Biochemist: What is the starting design, and how does it sit on its target?

Structural biologist: It is an 89-residue minibinder against a putative bacterial pterin-4-alpha-carbinolamine dehydratase.

The target sequence is MNTMKLHQKKCVPCEGYEKPLEPLRVADYLAQVDAWQTDNKKIWKEFKFSDFKETMSFVNKVADLAEKEGHHPDMQVHYSRVKIELWTHAISGLSENDFILASKIDKLQ

The starting binder is QEYILSSEEAMKDKEKRKRAIEILRRMEGEGIPENYVNFAILFDVDKNILRVVFITEENGEYYYETYERGLDSEEVKELKEIFKDQYEQ

Predicted complex (target, then binder):
Amino acid sequence: MNTMKLHQKKCVPCEGYEKPLEPLRVADYLAQVDAWQTDNKKIWKEFKFSDFKETMSFVNKVADLAEKEGHHPDMQVHYSRVKIELWTHAISGLSENDFILASKIDKLQ
Amino acid sequence: QEYILSSEEAMKDKEKRKRAIEILRRMEGEGIPENYVNFAILFDVDKNILRVVFITEENGEYYYETYERGLDSEEVKELKEIFKDQYEQ
């Protein structure tokens, strides 16, 4: 039973000795986010927009969110699309933080 | 309100797993894999959607396939019955 939604949680720094999420845990988190893909090392999603102004507006919202949470994605910005990639460097893999931020990014649209 | 049947819970609760699979199989034509090793389900009552992540395994690697669709009022009632032990929060 899950009493708190991912987007309501706060990211917590990893100390580097935590283990990356197990594959079955990854599936549980994938169910709670919208259309993100994974290779068990990172998750990613591409967002599309009508023009560059809308694209950059989204990028800036993601940046503000990442600074607030203390957890930052890799971003590839194009004219009308952005690829967002999340993983946790401290553990060289996926943590709950990656899915917390993914869930919050989904809410920006 | 979201209700989740995690992969761990699905492994432990055989009756809930069986009922969930029956609902998923009625979604014929959606491309649901027959060879999955597990799944996770999100039932979003506020949006009337069902999202399922199927987990398949090949040569020691795990793969994920996500399916999502809208629910009619009868499907929502059935899912509420399946998740009735989680429904009151």

The binder lays its strands across the target's helical stretch from P23 to Q32. Binder A40, L42, V53 and I55 cover target L24, A27, A31 and their neighbours, with binder R51 and Y64 on either side. All structures and outcomes here are computed by modelling the complex, and none is measured.

Biochemist: What does S6->L/A40->L/Q86->M do to the binder?

Structural biologist: Predicted binding is much weaker, and no reliable pose emerges. Binder A40, on strand 2, sits against target A27 and D28, where leucine may be too bulky. S6 and Q86 also lie near the target, so the cause is uncertain.

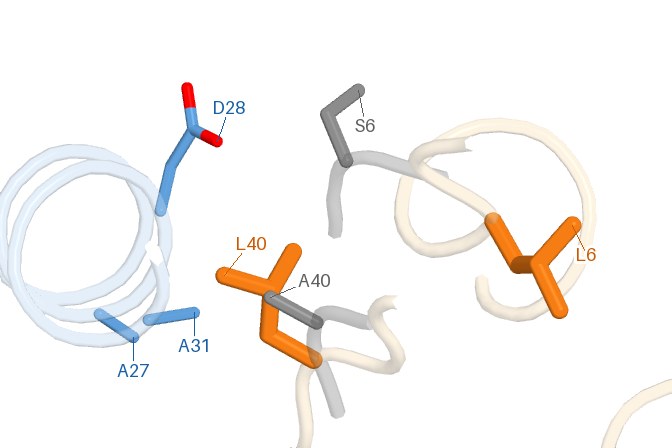
A40->L and S6->L near target A27, D28 and A31, with old side chains gray, new ones orange and target residues blue. Only one of the repeated predictions is pictured each time, with dashes for its possible hydrogen bonds; the description keeps to bonds found in a majority of the models.

Biochemist: How about I55->L/Y64->V/Q86->S?

Structural biologist: This mutant is expected to hurt badly. Binder Y64, on strand 4, spreads over target P23, V26, A27, L30, T38 and N40, a surface valine probably cannot span. The model gives no trustworthy new contacts to check.

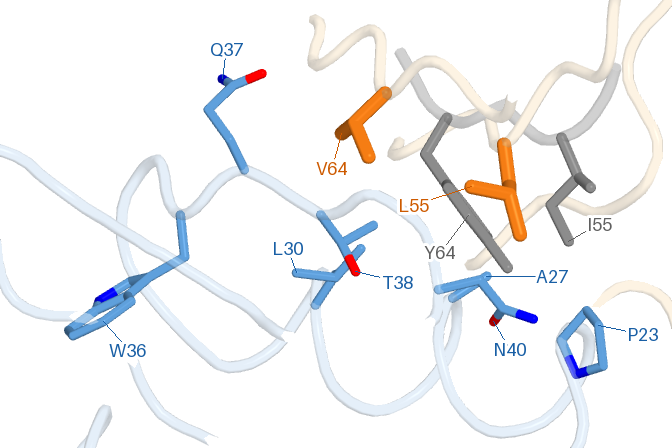
Y64->V and I55->L near target P23, A27, L30 and T38.

Biochemist: And A40->V/R51->W/Y64->V?

Structural biologist: Predicted binding is far weaker, with the placement unresolved. Besides losing the ring at 64, the binder gives up the hydrogen bond from R51, on strand 3, to the backbone of target A31. Any of the substitutions could be responsible.

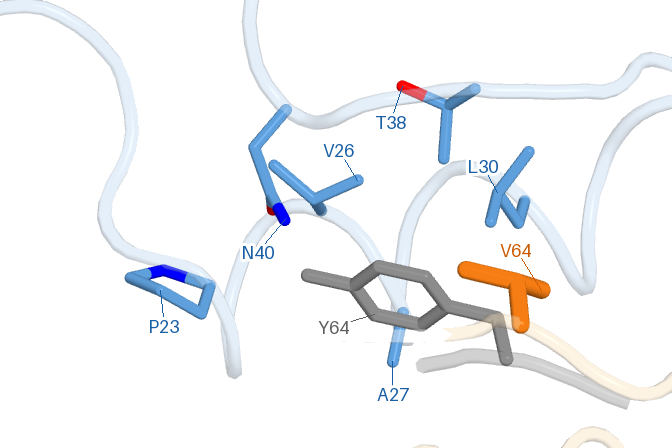
Y64->V overlaid on the earlier pose, near target P23, V26, A27 and L30.

Biochemist: What happens with E9->W/A40->K/R51->F?

Structural biologist: It is expected to hurt greatly, and the docking is uncertain. Binder E9 has no steady contact to lose. Lysine at 40 might pair with target D28 but probably lacks room, and phenylalanine cannot supply arginine's hydrogen bond.

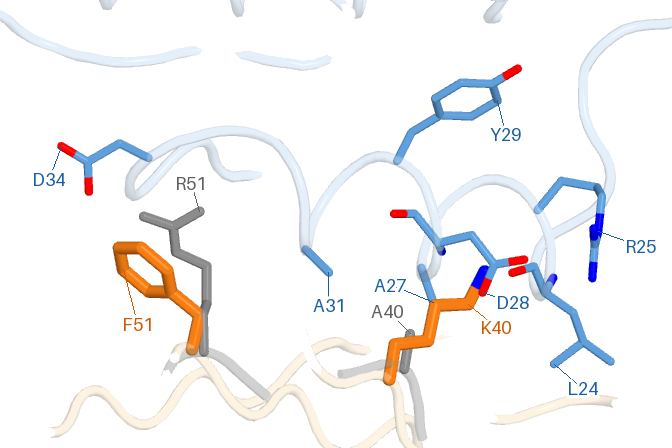
A40->K and R51->F overlaid on the earlier pose, near target A27, D28 and A31.

Biochemist: What about M11->A/Y64->D/E68->D?

Structural biologist: Much weaker binding is predicted, without a dependable pose. Aspartate at 64 would put a charge on a largely nonpolar patch, a plausible cost. Binder 68 stays acidic, so its possible repulsion with target D34 goes unrelieved.

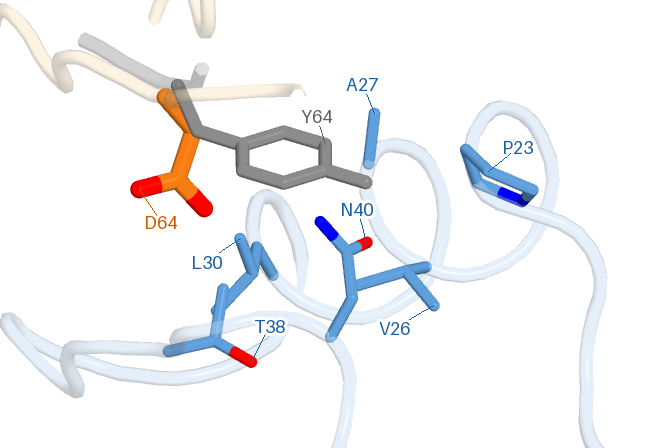
Y64->D overlaid on the earlier pose, near target P23, V26, A27 and L30.

Biochemist: How does I4->M/E8->D/R51->Q fare?

Structural biologist: Predicted binding is weaker. Binder M4 still meets target Q32, and D8 grazes target L24. Glutamine at 51 only brushes target A31 and loses the backbone hydrogen bond, while binder V53 leaves target L30. Arginine's reach may matter here.

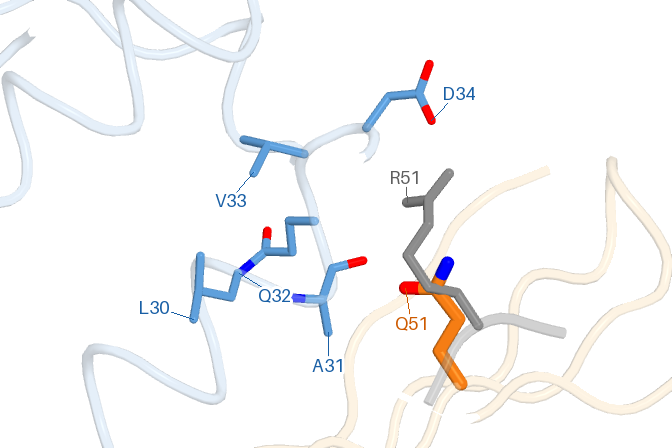
R51->Q near target L30, A31 and D34.

Biochemist: And K47->Y/I55->L/Q89->A?

Structural biologist: That is expected to hurt severely, with no convincing complex. Of these binder residues only I55, on strand 3, steadily touches the target, at L24 and A27. Leucine's different branching may fit poorly, although it never appears alone.

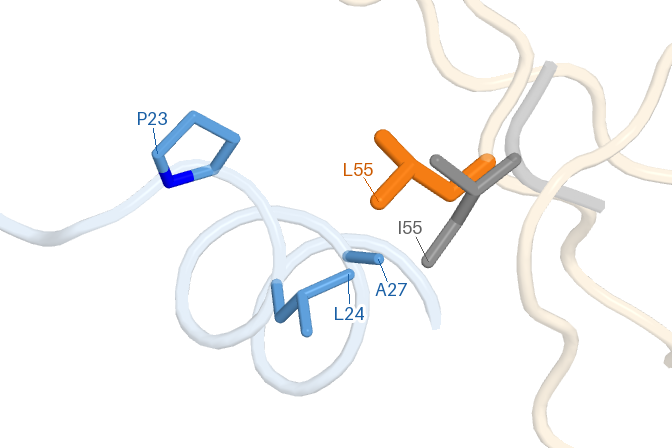
I55->L overlaid on the earlier pose, near target P23, L24 and A27.

Biochemist: What comes of I4->L/A40->S/D72->S?

Structural biologist: Predicted binding is stronger, and this mutant becomes the current lead. Binder S40 keeps alanine's packing against target A27 and D28 and adds a hydrogen bond to D28. A small hydroxyl seems to suit the spot, though credit may be shared. Binder L4 still rests on target Q32, and S72 makes no steady contact.

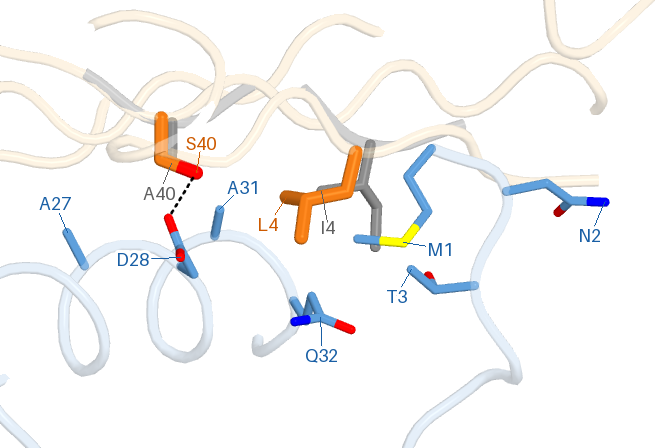
A40->S and I4->L near target A27, D28 and Q32.

Biochemist: On that background, what about N38->A/Y64->F/E74->S?

Structural biologist: These are expected to help, and all carry into the current lead. Binder F64 retains most of tyrosine's packing, though not target L30 or the hydrogen bonds to target P23 and N40, suggesting the ring matters more than the hydroxyl. Binder A38 and S74 contribute little directly. Elsewhere, binder I55 gains target P23, E8 gains target L24 and S40 bonds to the backbone of target D28, while binder S7 loses its hydrogen bonds.

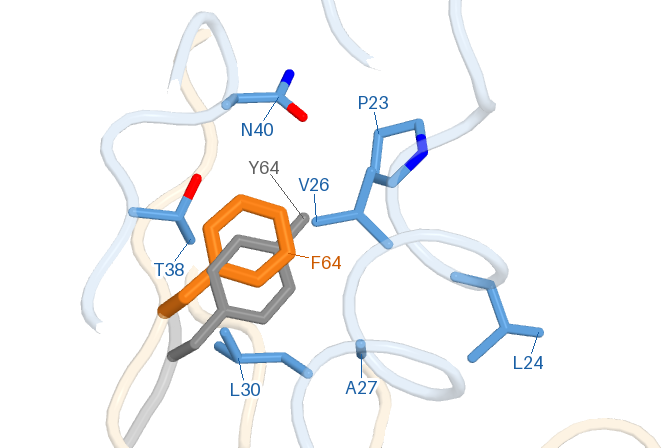
Y64->F near target P23, V26, A27, T38 and N40.

Biochemist: What does E2->I/Y3->F/D46->E do?

Structural biologist: Predicted binding is essentially unchanged, so the current lead stays. Binder I2 lies against target K5 as glutamate does, F3 grazes target M1, and E46, in a loop, forms a salt bridge with K5. Such exposed charge pairs often add little, since water competes for both partners.

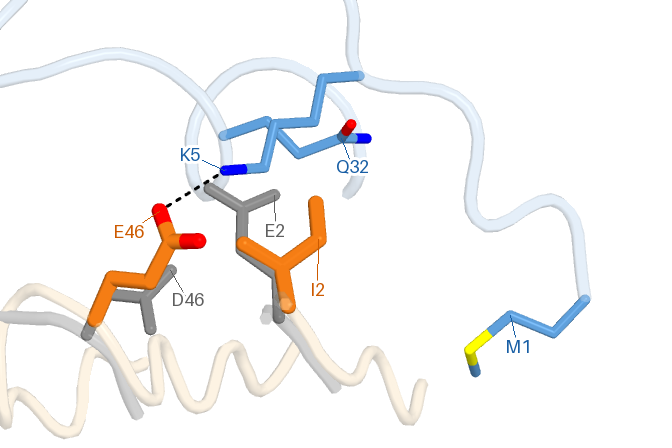
E2->I and D46->E near target M1, K5 and Q32.

Biochemist: And Y3->G/D46->E/F64->Y?

Structural biologist: Far weaker binding is predicted. Binder E46 pairs with target K5 and Y64 regains its hydrogen bond to target N40, but binder E2, L4 and E8 lose their packing. Flexible glycine may loosen strand 1, although that is only an inference.

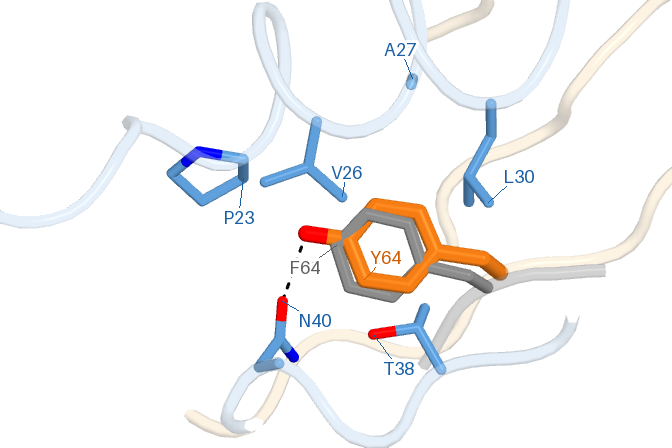
F64->Y near target P23, L30 and N40.

Biochemist: How about E2->Q/S7->A/V45->S?

Structural biologist: Predicted binding is stronger, making this the current lead. On helix 1, binder S7 only grazes target L24, whereas A7 packs against it and makes a backbone hydrogen bond to target D28. Binder M11 also reaches L24 as E8 leaves it, and L4 moves from target Q32 to D28. Better nonpolar cover of L24 may explain the gain. Binder Q2 keeps target K5, and S45 has no steady contact.

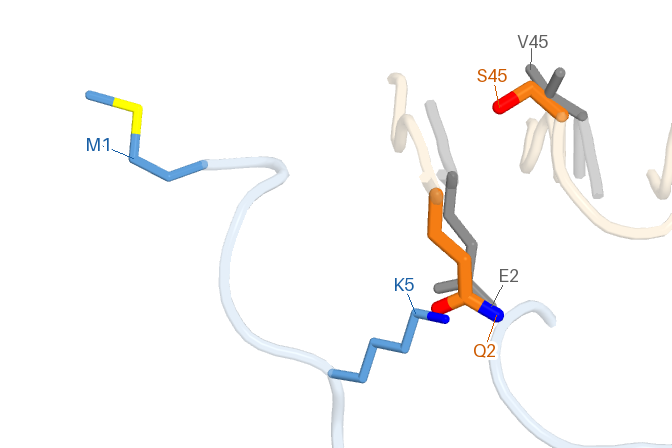
E2->Q and V45->S near target M1 and K5.

Biochemist: What follows from L4->I/V53->I/E68->P?

Structural biologist: This mutant is expected to hurt considerably. Binder I53 touches target A27, L30 and A31 just as valine does, but I4 loses target D28 and I55 loses target P23. Proline removes the charge near target D34, yet lacks a backbone NH and may distort strand 4. The contacts alone hardly explain so large a drop.

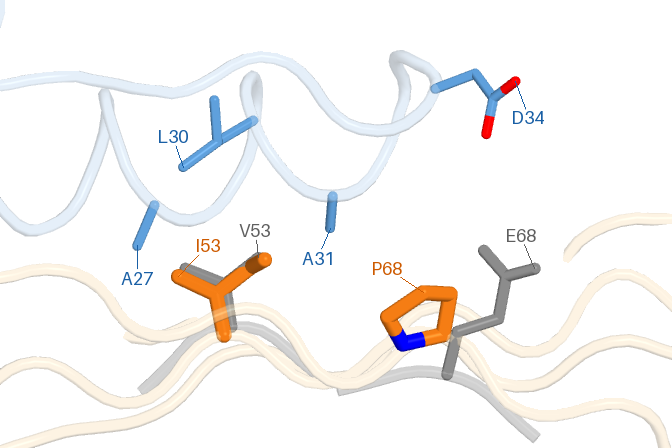
V53->I and E68->P near target A27, L30, A31 and D34.

Biochemist: And L4->M/S40->N/F64->R?

Structural biologist: Predicted binding is much weaker, and the model cannot settle on a pose. Arginine replaces the binder's ring over target P23, V26 and A27 with a flexible, charged chain, while asparagine may crowd serine's spot beside target D28.

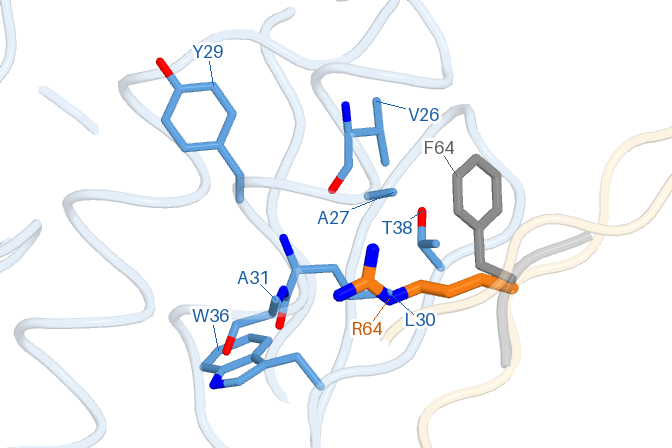
F64->R overlaid on the earlier pose, near target V26, A27 and L30.

Biochemist: What about Y3->L/V53->H/Y62->F?

Structural biologist: It is expected to hurt heavily, with no credible docking. Binder V53 covers nonpolar target A27, L30 and A31, where a larger, polar histidine probably fits badly. Binder Y3 and Y62, which touch target N2 and P23 respectively, could matter too.

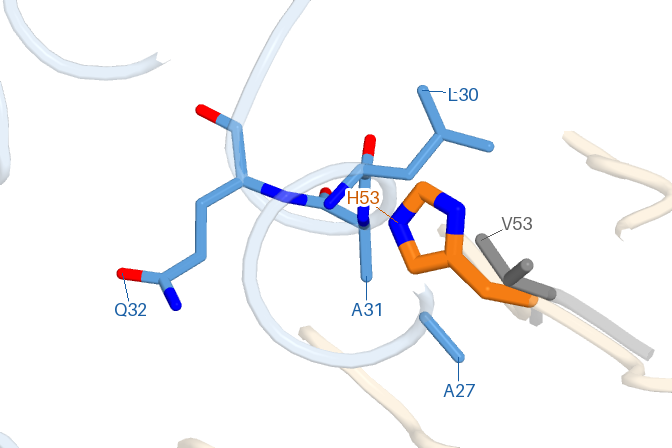
V53->H overlaid on the earlier pose, near target A27, L30 and A31.

Biochemist: How does A7->T/S40->P/F64->Y do?

Structural biologist: Weaker binding is predicted. Binder T7 adds a hydrogen bond to target D28, and Y64 bonds to target P23 and N40. However, binder P40 loses serine's bond to D28, L4 leaves D28, and M11 leaves target L24. Those losses, perhaps with proline straining strand 2, seem to outweigh the gains.

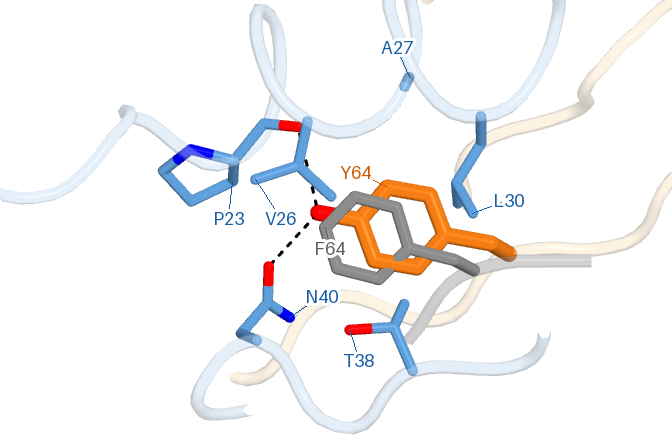
F64->Y near target P23, V26, L30 and N40.

Biochemist: And E8->R/L42->R/R51->H?

Structural biologist: Predicted binding is far weaker, and the pose is unreliable. In the current lead, binder R51 bonds to the backbone of target A31 and V33 and forms a salt bridge with target D34, which shorter histidine is unlikely to match. Arginine at 42 would also put a charge against target A31.

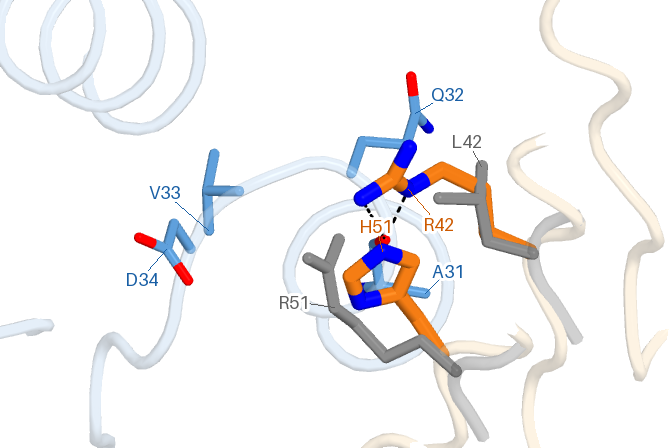
R51->H and L42->R near target A31, V33 and D34.

Biochemist: What does L42->A/Y62->F/F64->Q give?

Structural biologist: It is expected to hurt a great deal. Binder A42 keeps target A31 and F62 keeps target P23, but the pose shifts. Binder Q64 leaves target P23, V26 and A27 and bonds to the backbone of target W36 and T38, while I55 loses target L24. Those bonds apparently cannot replace the lost packing.

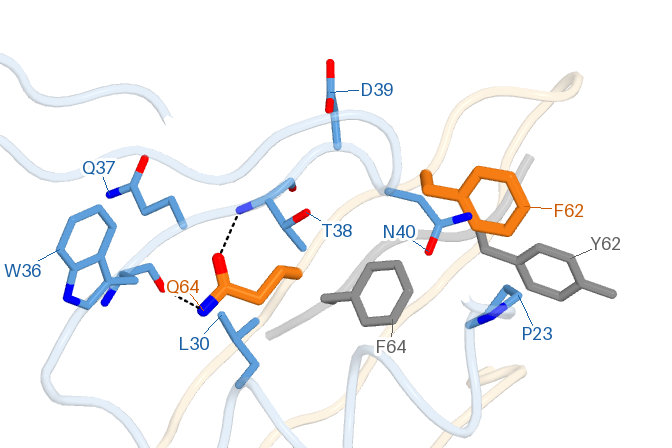
F64->Q and Y62->F near target P23, L30, W36 and T38.

Biochemist: Which design comes out best?

Structural biologist: The current lead, with a confidently modelled interface and far stronger predicted binding than the start. It carries E2->Q/I4->L/S7->A/N38->A/A40->S/V45->S/Y64->F/D72->S/E74->S.

Its sequence is QQYLLSAEEAMKDKEKRKRAIEILRRMEGEGIPENYVAFSILFDSDKNILRVVFITEENGEYYFETYERGLSSSEVKELKEIFKDQYEQ

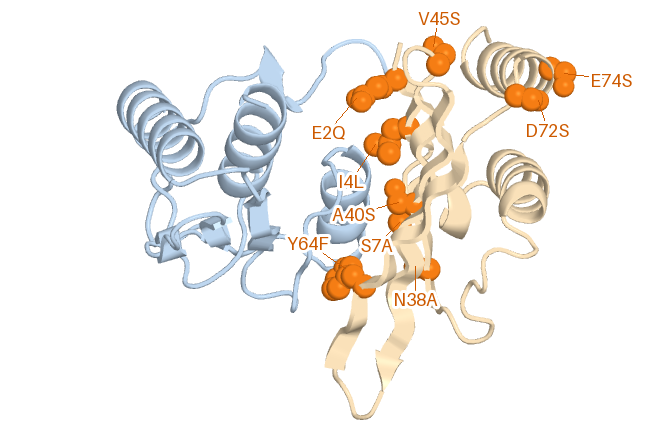
The final complex, with the target pale blue, the binder pale orange and side chains that differ from the start as orange spheres.

Biochemist: So what does this target want from a binder?

Structural biologist: The predictions favor close nonpolar cover of its helix, with polar contacts around it. On the binder, that means an aromatic ring at 64, phenylalanine in the best design, over target P23, V26 and A27. Beside it, V53, I55 and L42 cover the stretch through target A31, and A7 and M11 cover target L24. Binder 40 appears to need a small side chain, with serine bonding to target D28, and 51 an arginine that reaches the target's backbone and D34.

The predictions disfavor bulk at binder 40, losing the ring at 64 or the arginine at 51, polar groups at 42 or 53, and proline or glycine in the strands. Extra hydrogen bonds seem a poor trade for lost packing. Since the substitutions come in groups, each single-position preference remains an inference.